The target is a response regulatory domain-containing protein.

Target sequence: MLTHPVVSIVDDDSSVRLATRSLVRSLGWDVRVYESAEAFLDADEVADVACIISDVQMPGLSGLEMYECLLERGTAPPVIFITSFPSEATLRHAMKLGAICVFSKPVDPAAIEQRLEDLDPSRA

Starting minibinder sequence: SEKIKEIVKFFLKVVKQHIIDLKEDLDAIPGGDPKPIIKTIKDHGKALGYIIKYDTGLIKKNQ

Every structure and outcome here is a computational prediction about the binding interface, and none is measured.

Problem: What is the verdict on making D25->Q and A47->H together in the binder?

Solution: Strongly detrimental in the prediction. Binder D25 forms a salt bridge with target R21, while A47 sits against target S15, L18 and A19. The variant cannot be placed reliably on the target. Lost charge and added bulk are both plausible causes, and the starting sequence remains our working design.

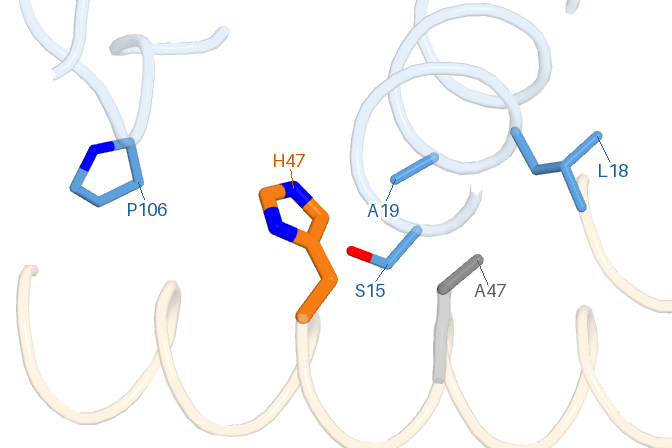
A47->H is overlaid on the earlier pose, with the old side chain gray, the new one orange, and target S15, L18 and A19 blue. These views use one predicted model apiece and draw its polar contacts as dashes; the text goes by what most predictions agree on, which may be fewer bonds.

Problem: If we make D21->E and Y50->T, does binding suffer?

Solution: Yes, predicted binding suffers badly. On the binder's first helix, D21 hydrogen-bonds to target S22 and pairs with target R25. On the second, Y50 covers target V16, A19 and P106. Lengthening the acid and removing the ring leaves no dependable complex, so we cannot say which matters. We keep neither.

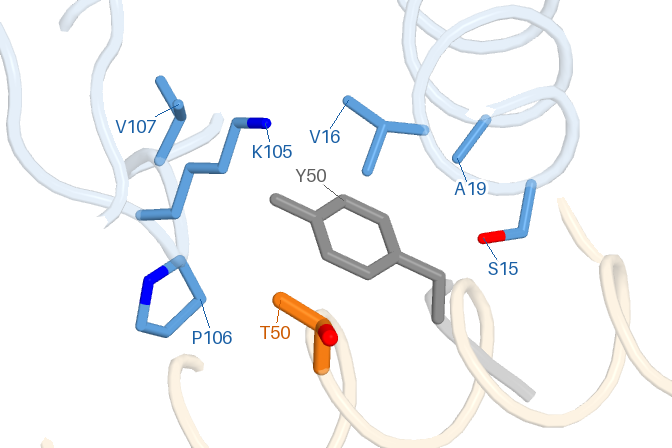
Y50->T is shown beside target V16, A19 and P106.

Problem: Is binding preserved with D21->N and I51->Y?

Solution: No, it is predicted to fall sharply, and the binder's position becomes uncertain. Asparagine keeps roughly the shape of D21 but cannot form its salt bridge. Tyrosine may also be too large where I51 meets target A19. We set both aside.

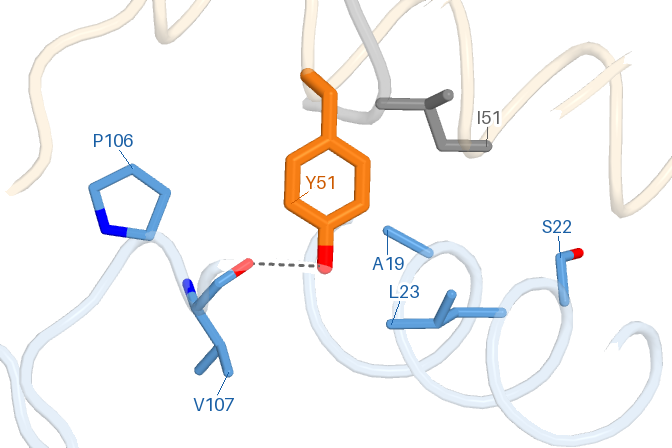
I51->Y is shown near target A19, S22 and L23.

Problem: True or false: relative to the working design, D21->I with A47->L favors binding.

Solution: False; the pair strongly disfavors modelled binding, and no trustworthy arrangement emerges. Isoleucine cannot supply the polar bonds of D21, and leucine may crowd the target helix that A47 lies against. The working design stands.

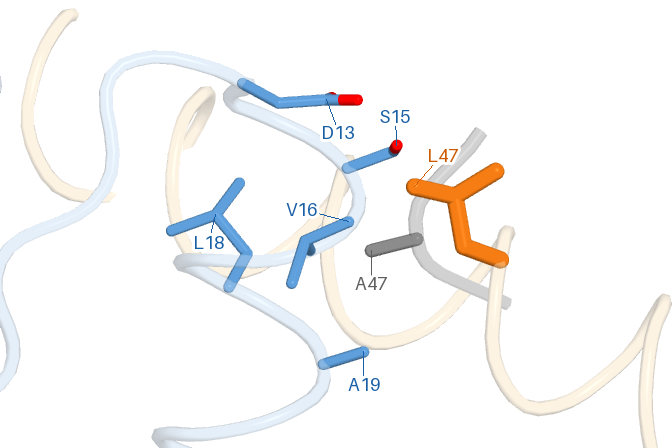
A47->L is overlaid on the earlier pose beside target S15, L18 and A19.

Problem: Is a design with Y50->V and G57->N likely to gain or lose affinity?

Solution: It is predicted to gain. The smaller V50 keeps contact with target A19 and trades V16 and P106 for S15. Further along the second helix, N57 just grazes target P106, where glycine has no lasting contact. Valine may fit more comfortably, or replacing flexible glycine may steady the helix. We cannot separate the two, and both enter the working design.

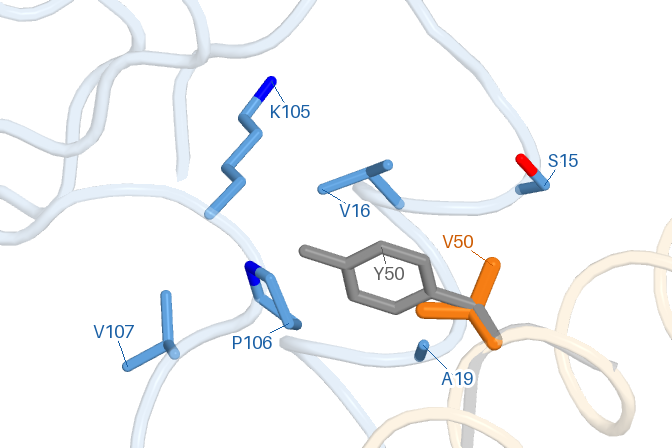
Y50->V is shown with target S15, V16, A19 and P106.

Problem: Do Q17->S and L58->Y make a weaker or stronger partner?

Solution: Weaker, the prediction suggests. Q17 lies across target S22, R25 and S26; serine gives up R25 but hydrogen-bonds to the S22 backbone. Y58 loses leucine's contact with target P109, and binder F10 leaves target L27. Binder D21 gains a salt bridge to target R21 and V50 reaches target V16, but apparently these do not repay the lost packing. We keep neither change.

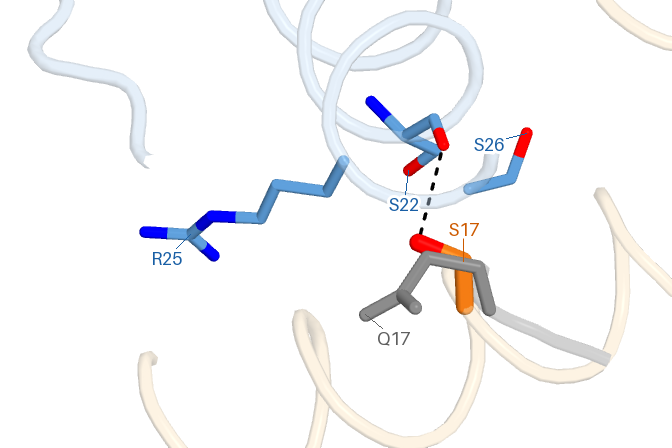
Q17->S is shown facing target S22, R25 and S26.

Problem: What is the verdict on D21->K alone?

Solution: Severely detrimental to computed binding. Aspartate bonds to target S22 and R25, whereas the lysine variant has no reliable placement. A positive charge beside target R21 and R25 probably turns attraction into repulsion. Because this change comes alone, it shows that position 21 matters in its own right. D21 stays.

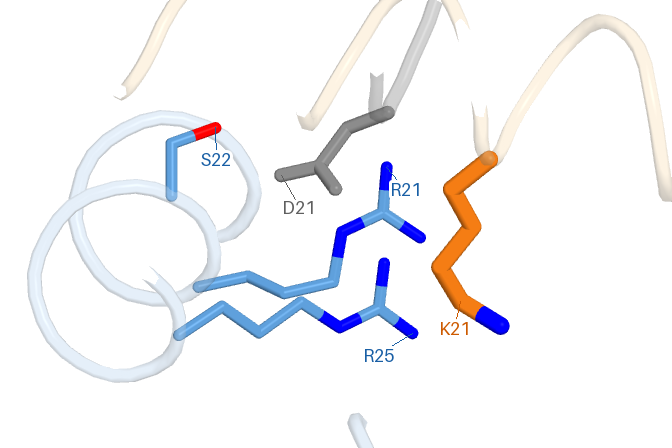
D21->K is overlaid on the earlier pose near target R21, S22 and R25.

Problem: Would binding suffer with D21->A and A47->L?

Solution: Yes, heavily, according to the prediction. Alanine removes the acid that engages target S22 and R25, while leucine adds bulk against target S15, L18 and A19. With no credible complex to inspect, either could be responsible, and we drop both.

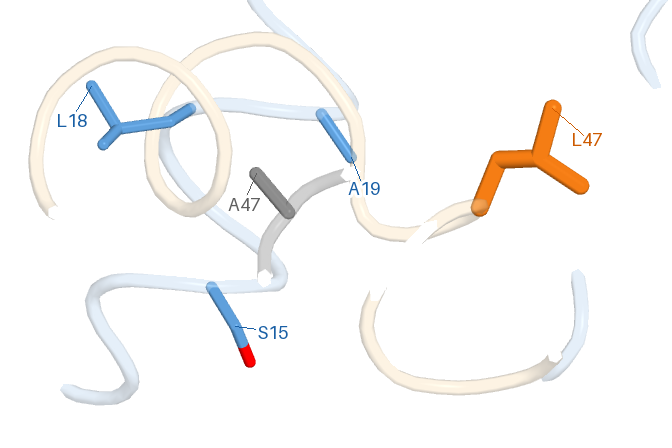
A47->L is superimposed on the earlier pose with target S15, L18 and A19.

Problem: Does a design with D21->E and D25->F preserve binding?

Solution: No, predicted binding is greatly reduced. E21 keeps the hydrogen bond to target S22 and forms salt bridges with both R21 and R25. However, F25 loses aspartate's bridge to target R21 and finds no steady partner, and binder H18 no longer packs against target S22. Perhaps one longer acid cannot replace two well-placed ones. We retain both aspartates.

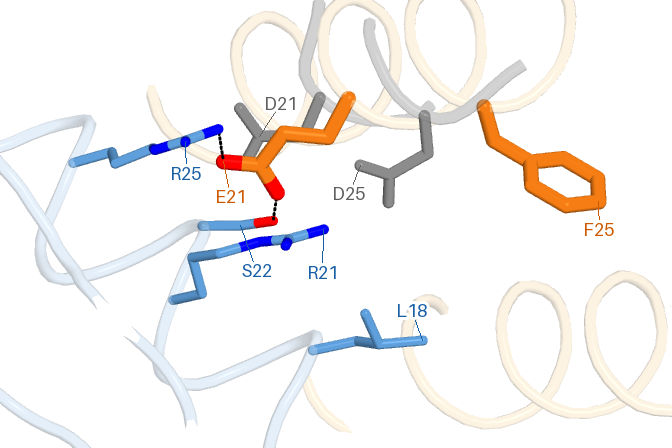
D21->E and D25->F are shown with target L18, R21, S22 and R25.

Problem: True or false: Q17->A with Y54->I improves on the working design.

Solution: False; modelled binding is about the same. A17 keeps only target S26, and I54 keeps target P109 while releasing P106 and V107. Binder D21 adds a salt bridge to target R21, which may offset those losses. The working design is unchanged.

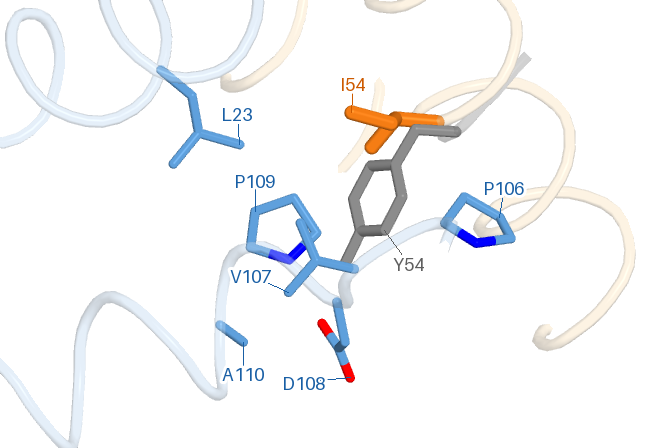
Y54->I is shown beside target P106, V107 and P109.

Problem: Should we expect D25->L with Y54->H to gain or lose affinity?

Solution: A loss is expected. L25 cannot pair with target R21, although binder D21 picks up that salt bridge. H54 touches target P106 but no longer V107 or P109. The missing acid and a more polar ring on this nonpolar patch may both contribute, and neither is carried forward.

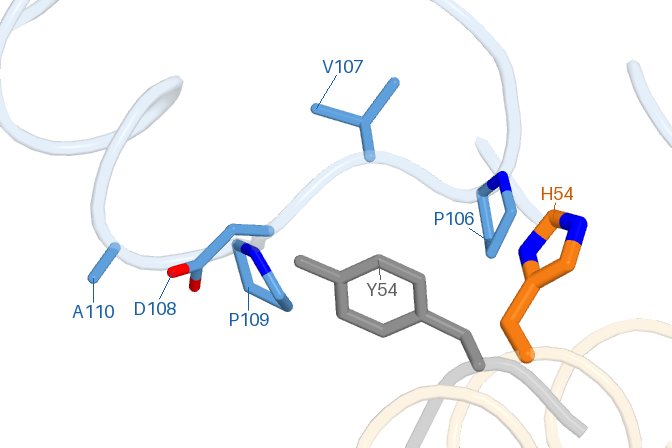
Y54->H is shown near target P106, V107 and P109.

Problem: Is the binder a weaker or stronger partner with D21->H and N57->F?

Solution: Much weaker, as modelled. H21 hydrogen-bonds to target R21 and S22, but target R25 loses its salt bridges to both binder position 21 and E24. F57 sets a hydrophobic ring against target D108, in place of asparagine's light touch on P106. Both look like poor exchanges beside charged residues, so we leave them behind.

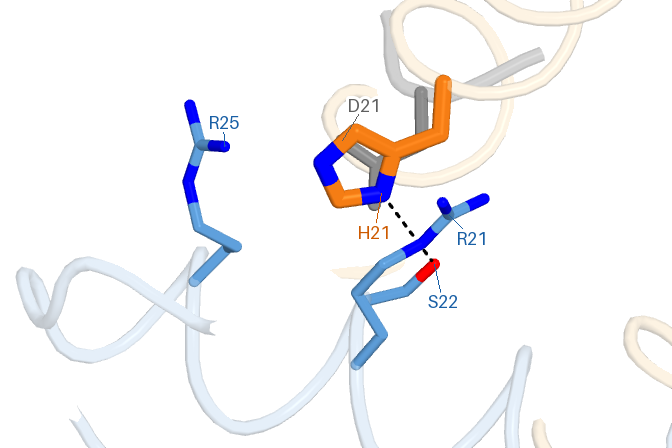
D21->H is shown facing target R21, S22 and R25.

Problem: What is the verdict on Q17->D with N57->L?

Solution: Highly detrimental in the prediction. The shorter D17 keeps target S26 but loses S22 and R25, and L57 meets target D108. Binder D21 gains a bridge to target R21, and Y54 reaches target A19. Alanine at 17 loses the same contacts in a design that holds steady, so aspartate's poor helix-forming tendency or leucine's charged neighbour may matter more. Neither change stays.

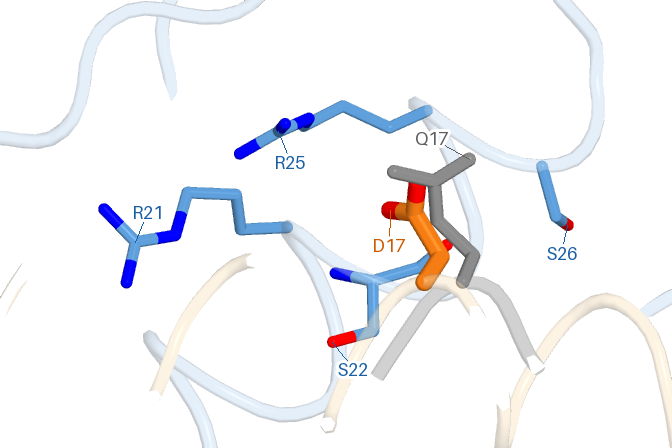
Q17->D is shown with target R21, S22, R25 and S26.

Problem: If we make only Y54->M, does binding suffer?

Solution: No, predicted binding actually improves. Methionine keeps tyrosine's contacts with target V107 and P109 and gives up P106. The contacts alone do not explain the gain, though a flexible nonpolar chain may settle against this loop and helix end better than a rigid ring. M54 joins V50 and N57 in the working design.

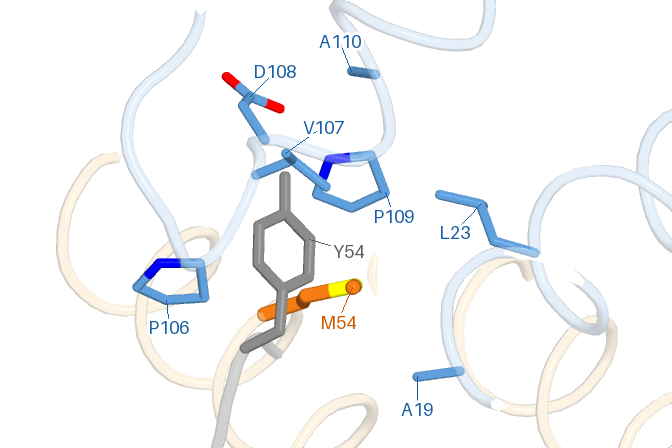
Y54->M is shown beside target P106, V107 and P109.

Problem: Is binding preserved with V50->T?

Solution: Yes, it is essentially preserved in the prediction. Threonine resembles valine in shape and still rests on target A19. Packing against target S15 gives way to a hydrogen bond, and the backbone of binder K46 also bonds to that serine. These bonds may just repay the cost of taking a hydroxyl out of water. We stay with V50.

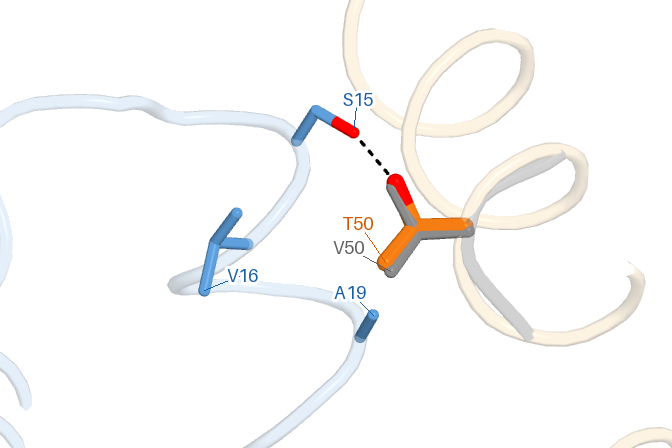
V50->T is shown with target S15, V16 and A19.

Problem: True or false: V14->L with L58->Y favors binding.

Solution: False; computed binding declines. L14 touches target S22 and L23 as valine does, and Y58 adds target A110 to P109. Binder M54 gains target A19 and L23, and N57 hydrogen-bonds to the backbone of target P106. Yet binder F10 loses target L27, as in the other design with Y58. The larger residues may disturb the fit, though the contacts do not settle it. We keep V14 and L58.

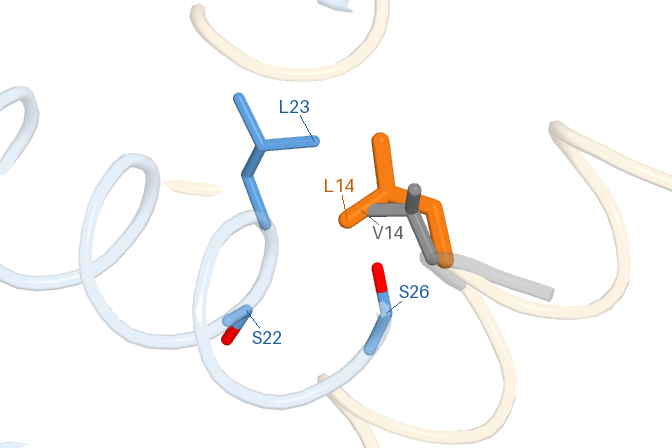
V14->L is shown near target S22, L23 and S26.

Problem: Is P34->V likely to raise or lower affinity?

Solution: Probably neither; predicted affinity holds. This position on the binder's second helix makes no sustained contact with the target as either proline or valine, which likely explains the indifference. P34 remains.

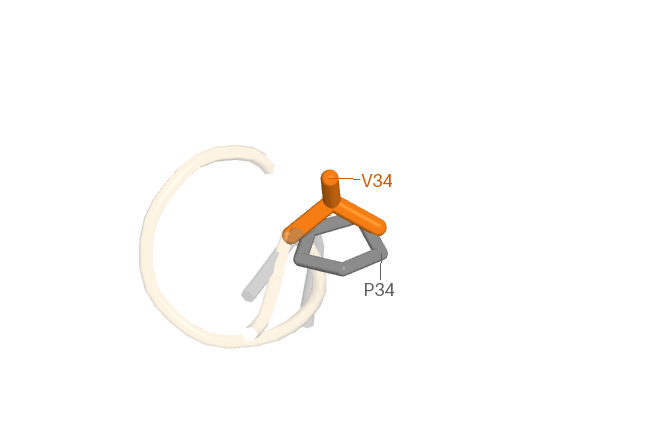
P34->V is shown with no target residue close enough to draw.

Problem: Do V14->I and L58->A give a weaker or stronger partner?

Solution: Far weaker, by prediction, with no dependable bound arrangement. V14 fits against target S22 and L23, and L58 against target P109. Isoleucine may overfill the first site while alanine falls short of the second, but the pair does not tell us which. We adopt neither.

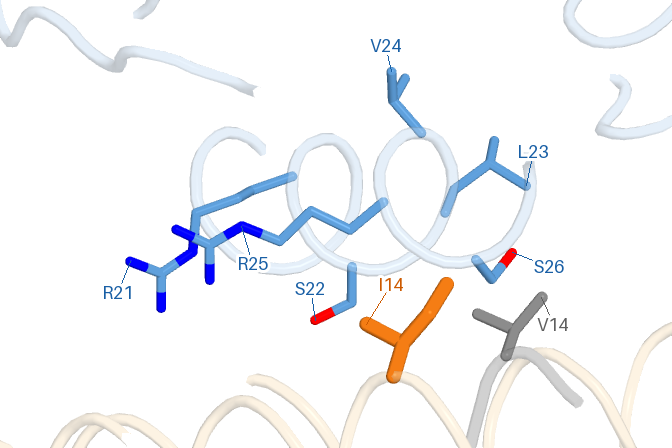
V14->I is overlaid on the earlier pose beside target S22, L23 and S26.

The best design in this series carries Y50->V, Y54->M and G57->N, and its predicted binding is far better than that of the start.

Final sequence: SEKIKEIVKFFLKVVKQHIIDLKEDLDAIPGGDPKPIIKTIKDHGKALGVIIKMDTNLIKKNQ

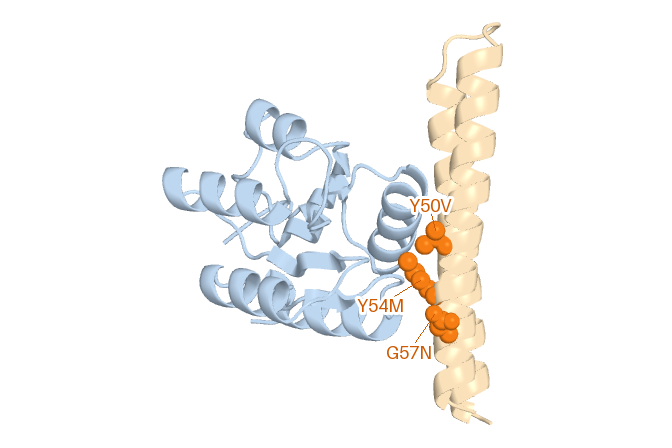
The whole final complex is shown with the target pale blue, the binder pale orange, and the side chains changed from the start as orange spheres.

What, then, does this target want? On the binder's first helix, the predictions favor acids facing the target's arginines: D21 and E24 for R25, and D25 for R21. Every design that replaces D21 fares far worse, although only lysine is tested alone, and every design that replaces D25 also falls back. Binder H18 and D21 hydrogen-bond to target S22, and K13 to the backbone of target S26. Beside them, nonpolar F10 and V14 cover target L23, with F10 also reaching L27 and P109.

On the second helix, the predictions favor modest side chains around target A19: alanine at 47, valine or threonine at 50, and isoleucine at 51. Around target V107 and P109 they favor nonpolar chains, with methionine preferred to tyrosine at 54 and leucine retained at 58.

The clearest thing to avoid is a positive charge at binder position 21. Less certainly, because the evidence comes from paired changes, the predictions also discourage extra bulk at 14, 47 and 51, aspartate at 17, histidine at 54, large hydrophobic residues at 57, and tyrosine or alanine at 58.